Student: How does a nanobody hold on to a surface where greasy side chains lie among charged ones, spread over helices and loops? That is the problem at this site on bacterial 2-aminomuconate deaminase.

The target sequence is: MTAADIQIYNPDALGAPLGQYTHVTRVKASEFLFIAGMLSADPDGNVVGERDFDAQCTQVFANLHAALRSADADWSNVVQFTTYMVHSQSIPEFMAYRLREFPKMFPDGKYPPNTLLLVDRLVQEPFLVEVQTIAAV

The starting nanobody is: EVQLVESGGGLVQAGGSLRLSCAASGFTGEFIGMYWYRQAPGKQRVVVASIDEYGNTAYSNSVKGRFTISRDNAKNTVYLQMNSLKPEDTAVYYCARLEWSGGEVYAHWGQGTQVTVSS

Folding the sequences together gives this model.
Amino acid sequence: MTAADIQIYNPDALGAPLGQYTHVTRVKASEFLFIAGMLSADPDGNVVGERDFDAQCTQVFANLHAALRSADADWSNVVQFTTYMVHSQSIPEFMAYRLREFPKMFPDGKYPPNTLLLVDRLVQEPFLVEVQTIAAV
Amino acid sequence: EVQLVESGGGLVQAGGSLRLSCAASGFTGEFIGMYWYRQAPGKQRVVVASIDEYGNTAYSNSVKGRFTISRDNAKNTVYLQMNSLKPEDTAVYYCARLEWSGGEVYAHWGQGTQVTVSS
Repeated sequence: MTAADIQIYNPDALGAPLGQYTHVTRVKASEFLFIAGMLSADPDGNVVGERDFDAQCTQVFANLHAALRSADADWSNVVQFTTYMVHSQSIPEFMAYRLREFPKMFPDGKYPPNTLLLVDRLVQEPFLVEVQTIAAV
Repeated sequence: EVQLVESGGGLVQAGGSLRLSCAASGFTGEFIGMYWYRQAPGKQRVVVASIDEYGNTAYSNSVKGRFTISRDNAKNTVYLQMNSLKPEDTAVYYCARLEWSGGEVYAHWGQGTQVTVSS
């Protein structure tokens, strides 16, 4: 099986991205994984980290990793994140989470593109963050 | 008038060490985090180390175990201790700072400092 060819691409016209993302990912791949938005729920469906944004991020990315591993993929296969949040006050907390954790997940510095949006609420009130992911194999 | 000023770059032989400093002045927002990036000739600027507001650190694989990022809150300065330097570490090193001010995230870059590692 040929591994996906995933190249980060930061056009000069857009300036250097600061943080844990890239502007464009160019991909040659045979298959794509479309992974549903992950929430801070444990396997029994309980909310993890109620009113604790960092704990919710930890659970969300643990759930994303489990979904990737179930398809024999890993963080290096991710080509896009879309991040949904409910409180603008959580934006700096999310930036801090990525500062700490994304270099571990993406040790070569190849961070996927991301869209970060604020929404009125997620499917249950205690959820603070949801991350939707596309990966390539 | 916000400023990030890098210092401590220079020429060093392989196996040697350098300590880079990034002094911040004029910032009134809350510190979110600080990065060291480097840009080798003809290459894209890439992150090599980061430190967050709680002191948690992270490193790229290429520098892990050789470089150490640290922060002196009293001096509002972040350091990069670079040990066991290799010719492939030759680059312009930039510091960058994220801050939270007035409900917004702001990103600021320093001007860069040259590090050259001779074989």

Tutor: It has to cover the greasy parts without stranding polar groups away from water. Every structure and binding effect we discuss is a computed prediction, not a measurement. Residues are numbered sequentially along each chain, not by an antibody scheme.

Student: The first step puts glycine in place of the binder's Ser50, in CDR2, and phenylalanine in place of its Ala96, in CDR3. What happens?

Tutor: The pair ranks worse, so the start remains the running best. Neither design settles into a reliable pose, which leaves no contacts to explain the result.

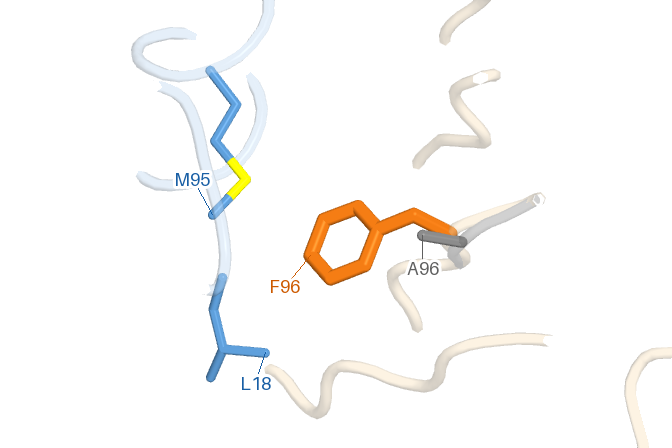
Phenylalanine (orange) in place of binder Ala96 (gray), with target Leu18 and Met95 (blue) and the old binder laid onto the new pose. Here and below, any dashes link polar atoms that lie close in one sampled model; the text goes by what most predictions agree on, which may be fewer bonds.

Student: What about leucine in place of Val105, in CDR3?

Tutor: It ranks far better and becomes the running best. The nanobody now has a credible pose, with Leu105 against target Ile91 and Met95. Leucine reaches one carbon farther than valine, which probably lets it meet this hydrophobic helix face.

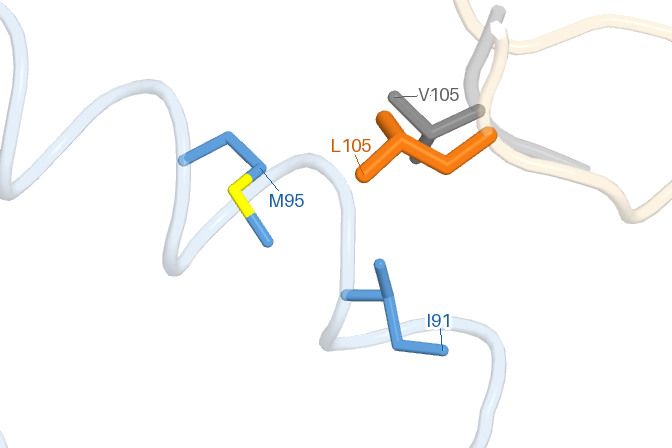
Leucine in place of Val105, with target Ile91 and Met95.

Student: And valine in place of Ile51, in CDR2?

Tutor: The ranking is essentially unchanged, and isoleucine stays. Ile51 only grazes target Leu99, and valine makes no lasting contact, so little seems to be at stake.

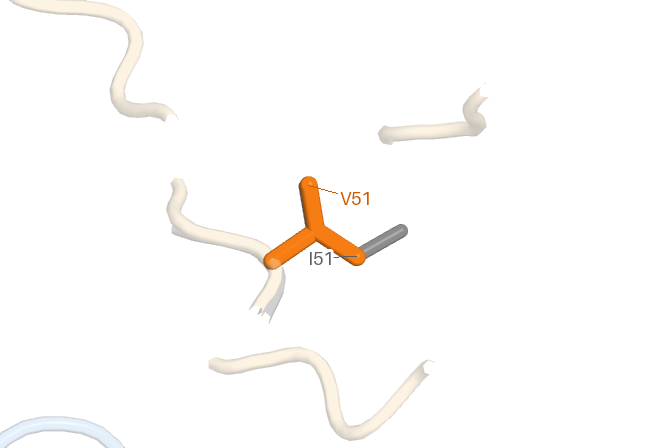
Valine in place of Ile51, with no target residue near enough to draw.

Student: Alanine in place of Trp100, in CDR3?

Tutor: That ranks far lower. The tryptophan lies against target Ser88, Ile91 and Pro92, and with alanine the pose becomes uncertain. A methyl group presumably cannot cover the surface that the broad indole ring does.

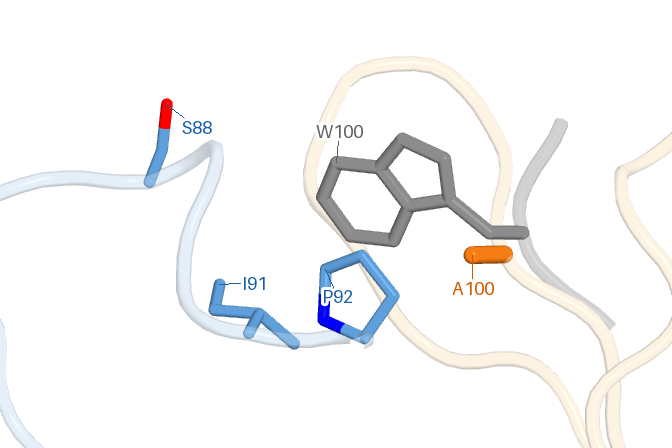
Alanine in place of Trp100, laid onto the earlier pose, with target Ser88, Ile91 and Pro92.

Student: Suppose serine goes in place of Tyr35, in CDR1, and lysine in place of Glu53, in CDR2.

Tutor: Together they rank better, and both are carried forward. Tyr35 touches target Leu18, Gly19 and Leu99 and hydrogen-bonds to Gln20, whereas serine merely brushes Gln20 and Leu99. Binder Tyr37 also loses target Leu18. But where Glu53 has no steady partner, lysine forms a salt bridge with target Glu93.

Binder Tyr54 gains a hydrogen bond to that same glutamate, and binder Asp52 meets target Ala96, although binder Glu30 now sits near the like charge of Glu93. The new charge pairing may outweigh the lost packing, but neither substitution is tested alone.

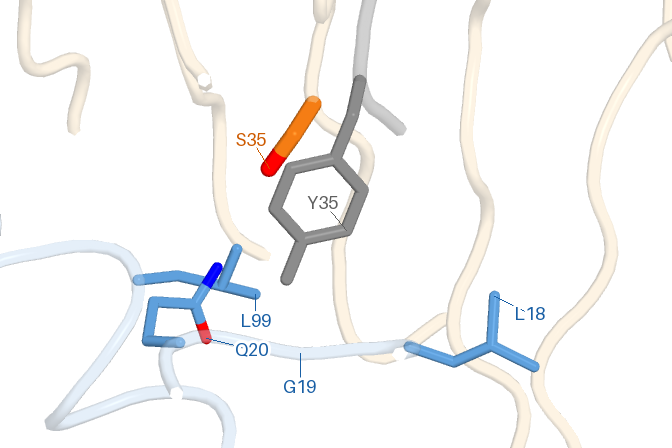
Serine in place of Tyr35, with target Leu18, Gly19, Gln20 and Leu99.

Student: How does arginine in place of Tyr54, in CDR2, fare?

Tutor: It ranks worse. The hydrogen bond to target Glu93 goes, and the arginine lies near target Arg100, where the positive charges probably repel. Binder Asp52 also comes away from target Ala96 and Leu99.

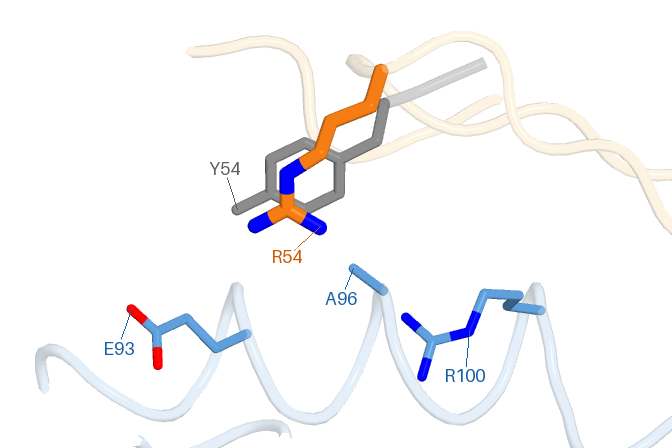
Arginine in place of Tyr54, with target Glu93, Ala96 and Arg100.

Student: And leucine in place of Ser50?

Tutor: The design ranks far lower. Serine only skims target Gln20 and Leu99, while leucine does rest against Leu99. Elsewhere, however, binder Asp52 loses target Ala96, binder Asn61 loses target Pro107, and binder Leu105 loses target Ile91. The extra bulk may shift the whole nanobody for the sake of one local contact.

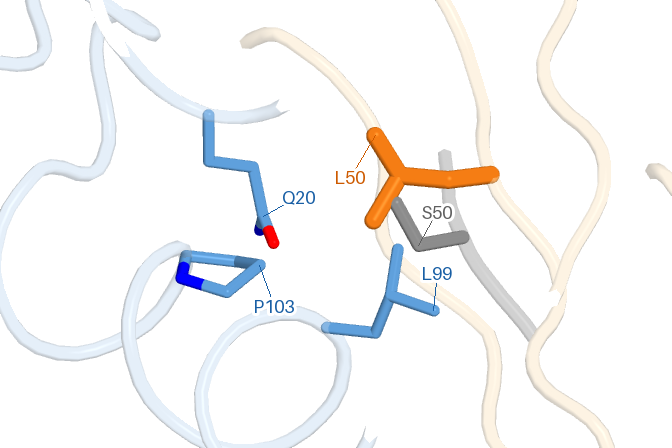
Leucine in place of Ser50, with target Gln20, Leu99 and Pro103.

Student: What does isoleucine in place of Ala58, in CDR2, do?

Tutor: It ranks far worse. Alanine's methyl group sits against target Pro103, and with isoleucine no dependable pose remains. There is probably too little room for a larger, branched side chain.

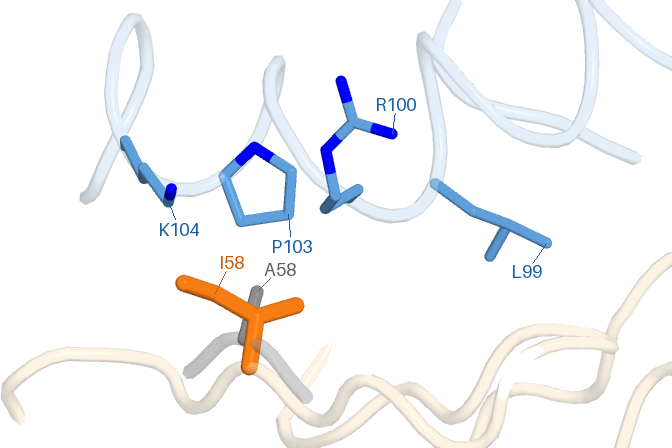
Isoleucine in place of Ala58, with target Leu99, Arg100, Pro103 and Lys104.

Student: The next step has tryptophan in place of Asp52, in CDR2, and glutamine in place of Trp100.

Tutor: This variant ranks far lower and cannot be placed with confidence. In the running best, Asp52 fits against target Ala96 and Leu99, while Trp100 covers Ser88, Ile91 and Pro92. Crowding at the first position, loss of the ring at the second, or both could be responsible.

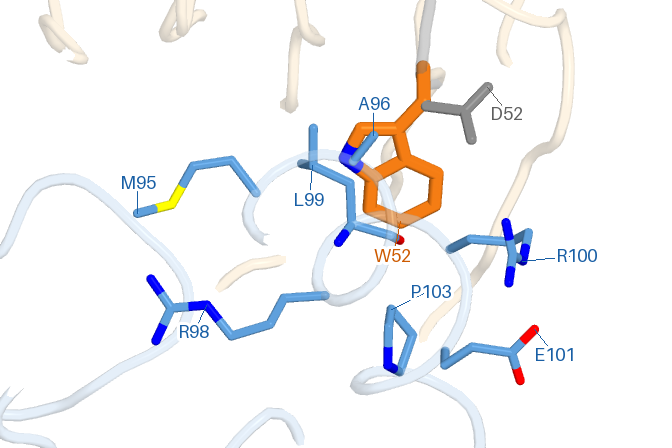
Tryptophan in place of Asp52, laid onto the earlier pose, with target residues including Met95, Ala96, Leu99 and Arg100.

Student: What about proline in place of Trp100, by itself?

Tutor: It too ranks far worse. The ring that covers target Ser88, Ile91 and Pro92 is gone, and so is any clear pose. Proline may also bend the loop, but alanine fares badly as well, so the missing surface is the simpler explanation.

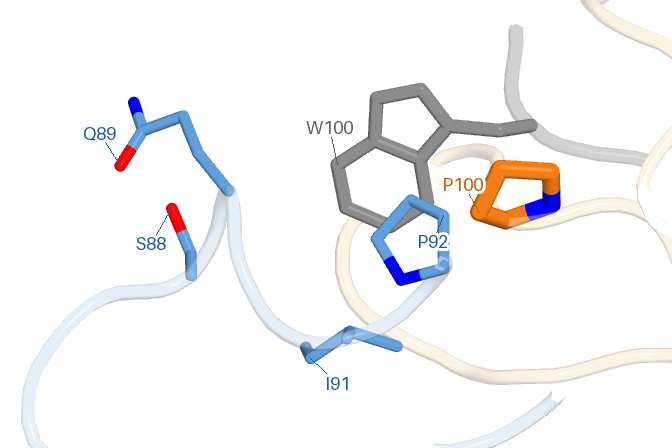
Proline in place of Trp100, laid onto the earlier pose, with target Ser88, Gln89, Ile91 and Pro92.

Student: And tyrosine in place of both Ala58 and Trp100?

Tutor: That combination ranks far below the running best. It alters the residues facing target Pro103 and the patch around Ile91, and the pose becomes unreliable. Since isoleucine is already poorly tolerated at binder position 58, we cannot tell whether tyrosine alone could stand in for Trp100.

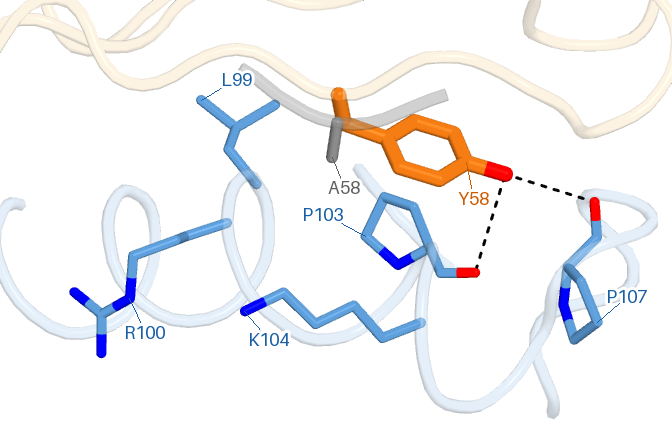
Tyrosine in place of Ala58, with target Leu99, Arg100, Pro103, Lys104 and Pro107.

Student: How about threonine in place of Ser50?

Tutor: Threonine ranks higher and joins the running best. Where serine makes only glancing contact, it hydrogen-bonds to the backbone of target Leu99 and nestles against Leu99 and Pro103. Keeping the hydroxyl and adding just a methyl seems to fill the space without the disruption seen with leucine.

In the binder's framework, Val46 gains contact with target Lys110, and Val47 forms a backbone-to-backbone hydrogen bond with target Gly109. Binder Trp109 trades contact with target Leu18 for a hydrogen bond to the Pro17 backbone. Binder Tyr37 loses its bond to the backbone of target Gly19, while binder Glu30 is no longer close to target Glu93.

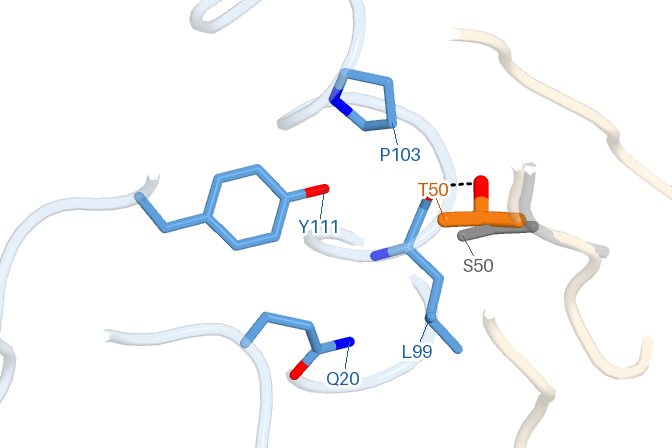
Threonine in place of Ser50, with target Gln20, Leu99, Pro103 and Tyr111.

Student: Tryptophan in place of Asn56, in CDR2?

Tutor: It ranks far worse. Either residue leans on target Arg100, but with tryptophan, binder Val47 and Thr50 lose their hydrogen bonds to the target backbone, and binder Asp52 leaves target Ala96. Accommodating the big ring apparently disturbs the fit elsewhere.

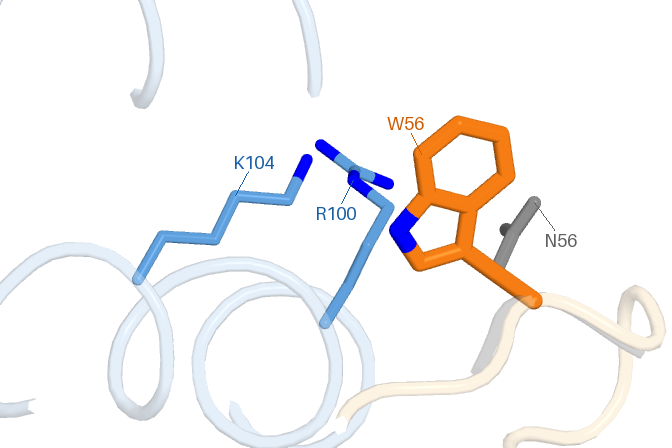
Tryptophan in place of Asn56, with target Arg100 and Lys104.

Student: What of arginine in place of Leu105 with isoleucine in place of Ala107, both in CDR3?

Tutor: They rank far lower, with no trustworthy pose. Leu105 ordinarily meets target Ile91 and Met95, and Ala107 meets target Leu18. A charge on a greasy patch and added bulk at a close contact are both plausible causes, and this step cannot separate them.

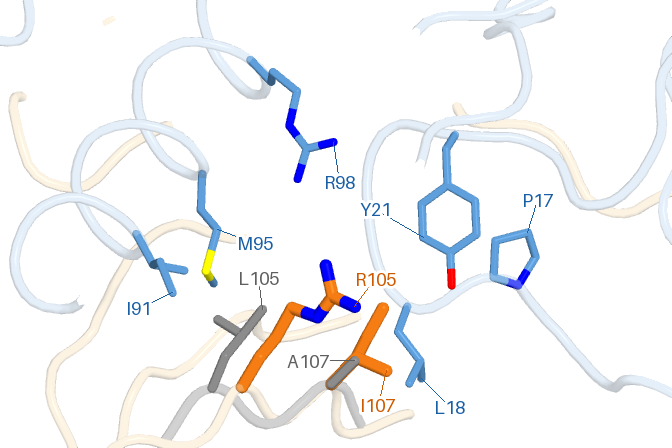
Arginine in place of Leu105 and isoleucine in place of Ala107, with target residues including Leu18, Ile91, Met95 and Arg98.

Student: And threonine in place of Ile32, in CDR1, with isoleucine in place of Leu98, in CDR3?

Tutor: The result ranks far worse, and its placement is uncertain. Both original residues touch target Met95, and Ile32 also reaches Pro92. Threonine is smaller and more polar, while isoleucine branches closer to the backbone than leucine, so either might spoil that packing.

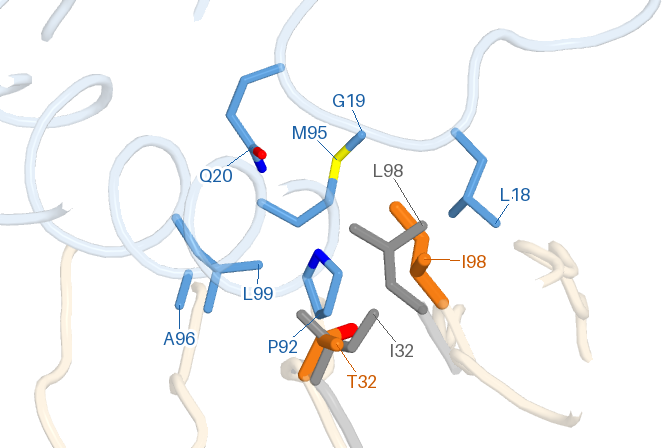
Threonine in place of Ile32 and isoleucine in place of Leu98, with target residues including Leu18, Pro92, Met95 and Leu99.

Student: Which design comes out best overall?

Tutor: The one carrying Ser35, Thr50, Lys53 and Leu105. It ranks far better than the start and has a confidently predicted interface.

Its sequence is: EVQLVESGGGLVQAGGSLRLSCAASGFTGEFIGMSWYRQAPGKQRVVVATIDKYGNTAYSNSVKGRFTISRDNAKNTVYLQMNSLKPEDTAVYYCARLEWSGGELYAHWGQGTQVTVSS

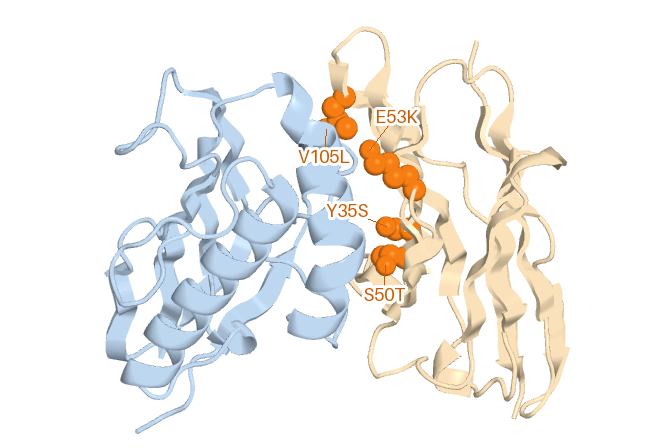
The whole final complex, with the target pale blue, the binder pale orange and side chains that differ from the start as orange spheres.

Student: So what does this target want from a binder?

Tutor: The predictions favor hydrophobic cover for target Ile91, Pro92 and Met95, supplied by binder Trp100 and Leu105 alongside Ile32 and Leu98. In CDR2 they favor compact residues facing target Leu99 and Pro103, namely Thr50 with its hydroxyl and Ala58, while Lys53 and Tyr54 offer target Glu93 a positive charge and a hydrogen bond. Framework residues Gln44, Val47, Asn61 and Trp109 add hydrogen bonds to the backbone of the target's loops, though no step tests them.

The predictions disfavor removing the ring at binder position 100, adding large side chains at 50, 56 or 58, and placing a positive charge at 54, near target Arg100.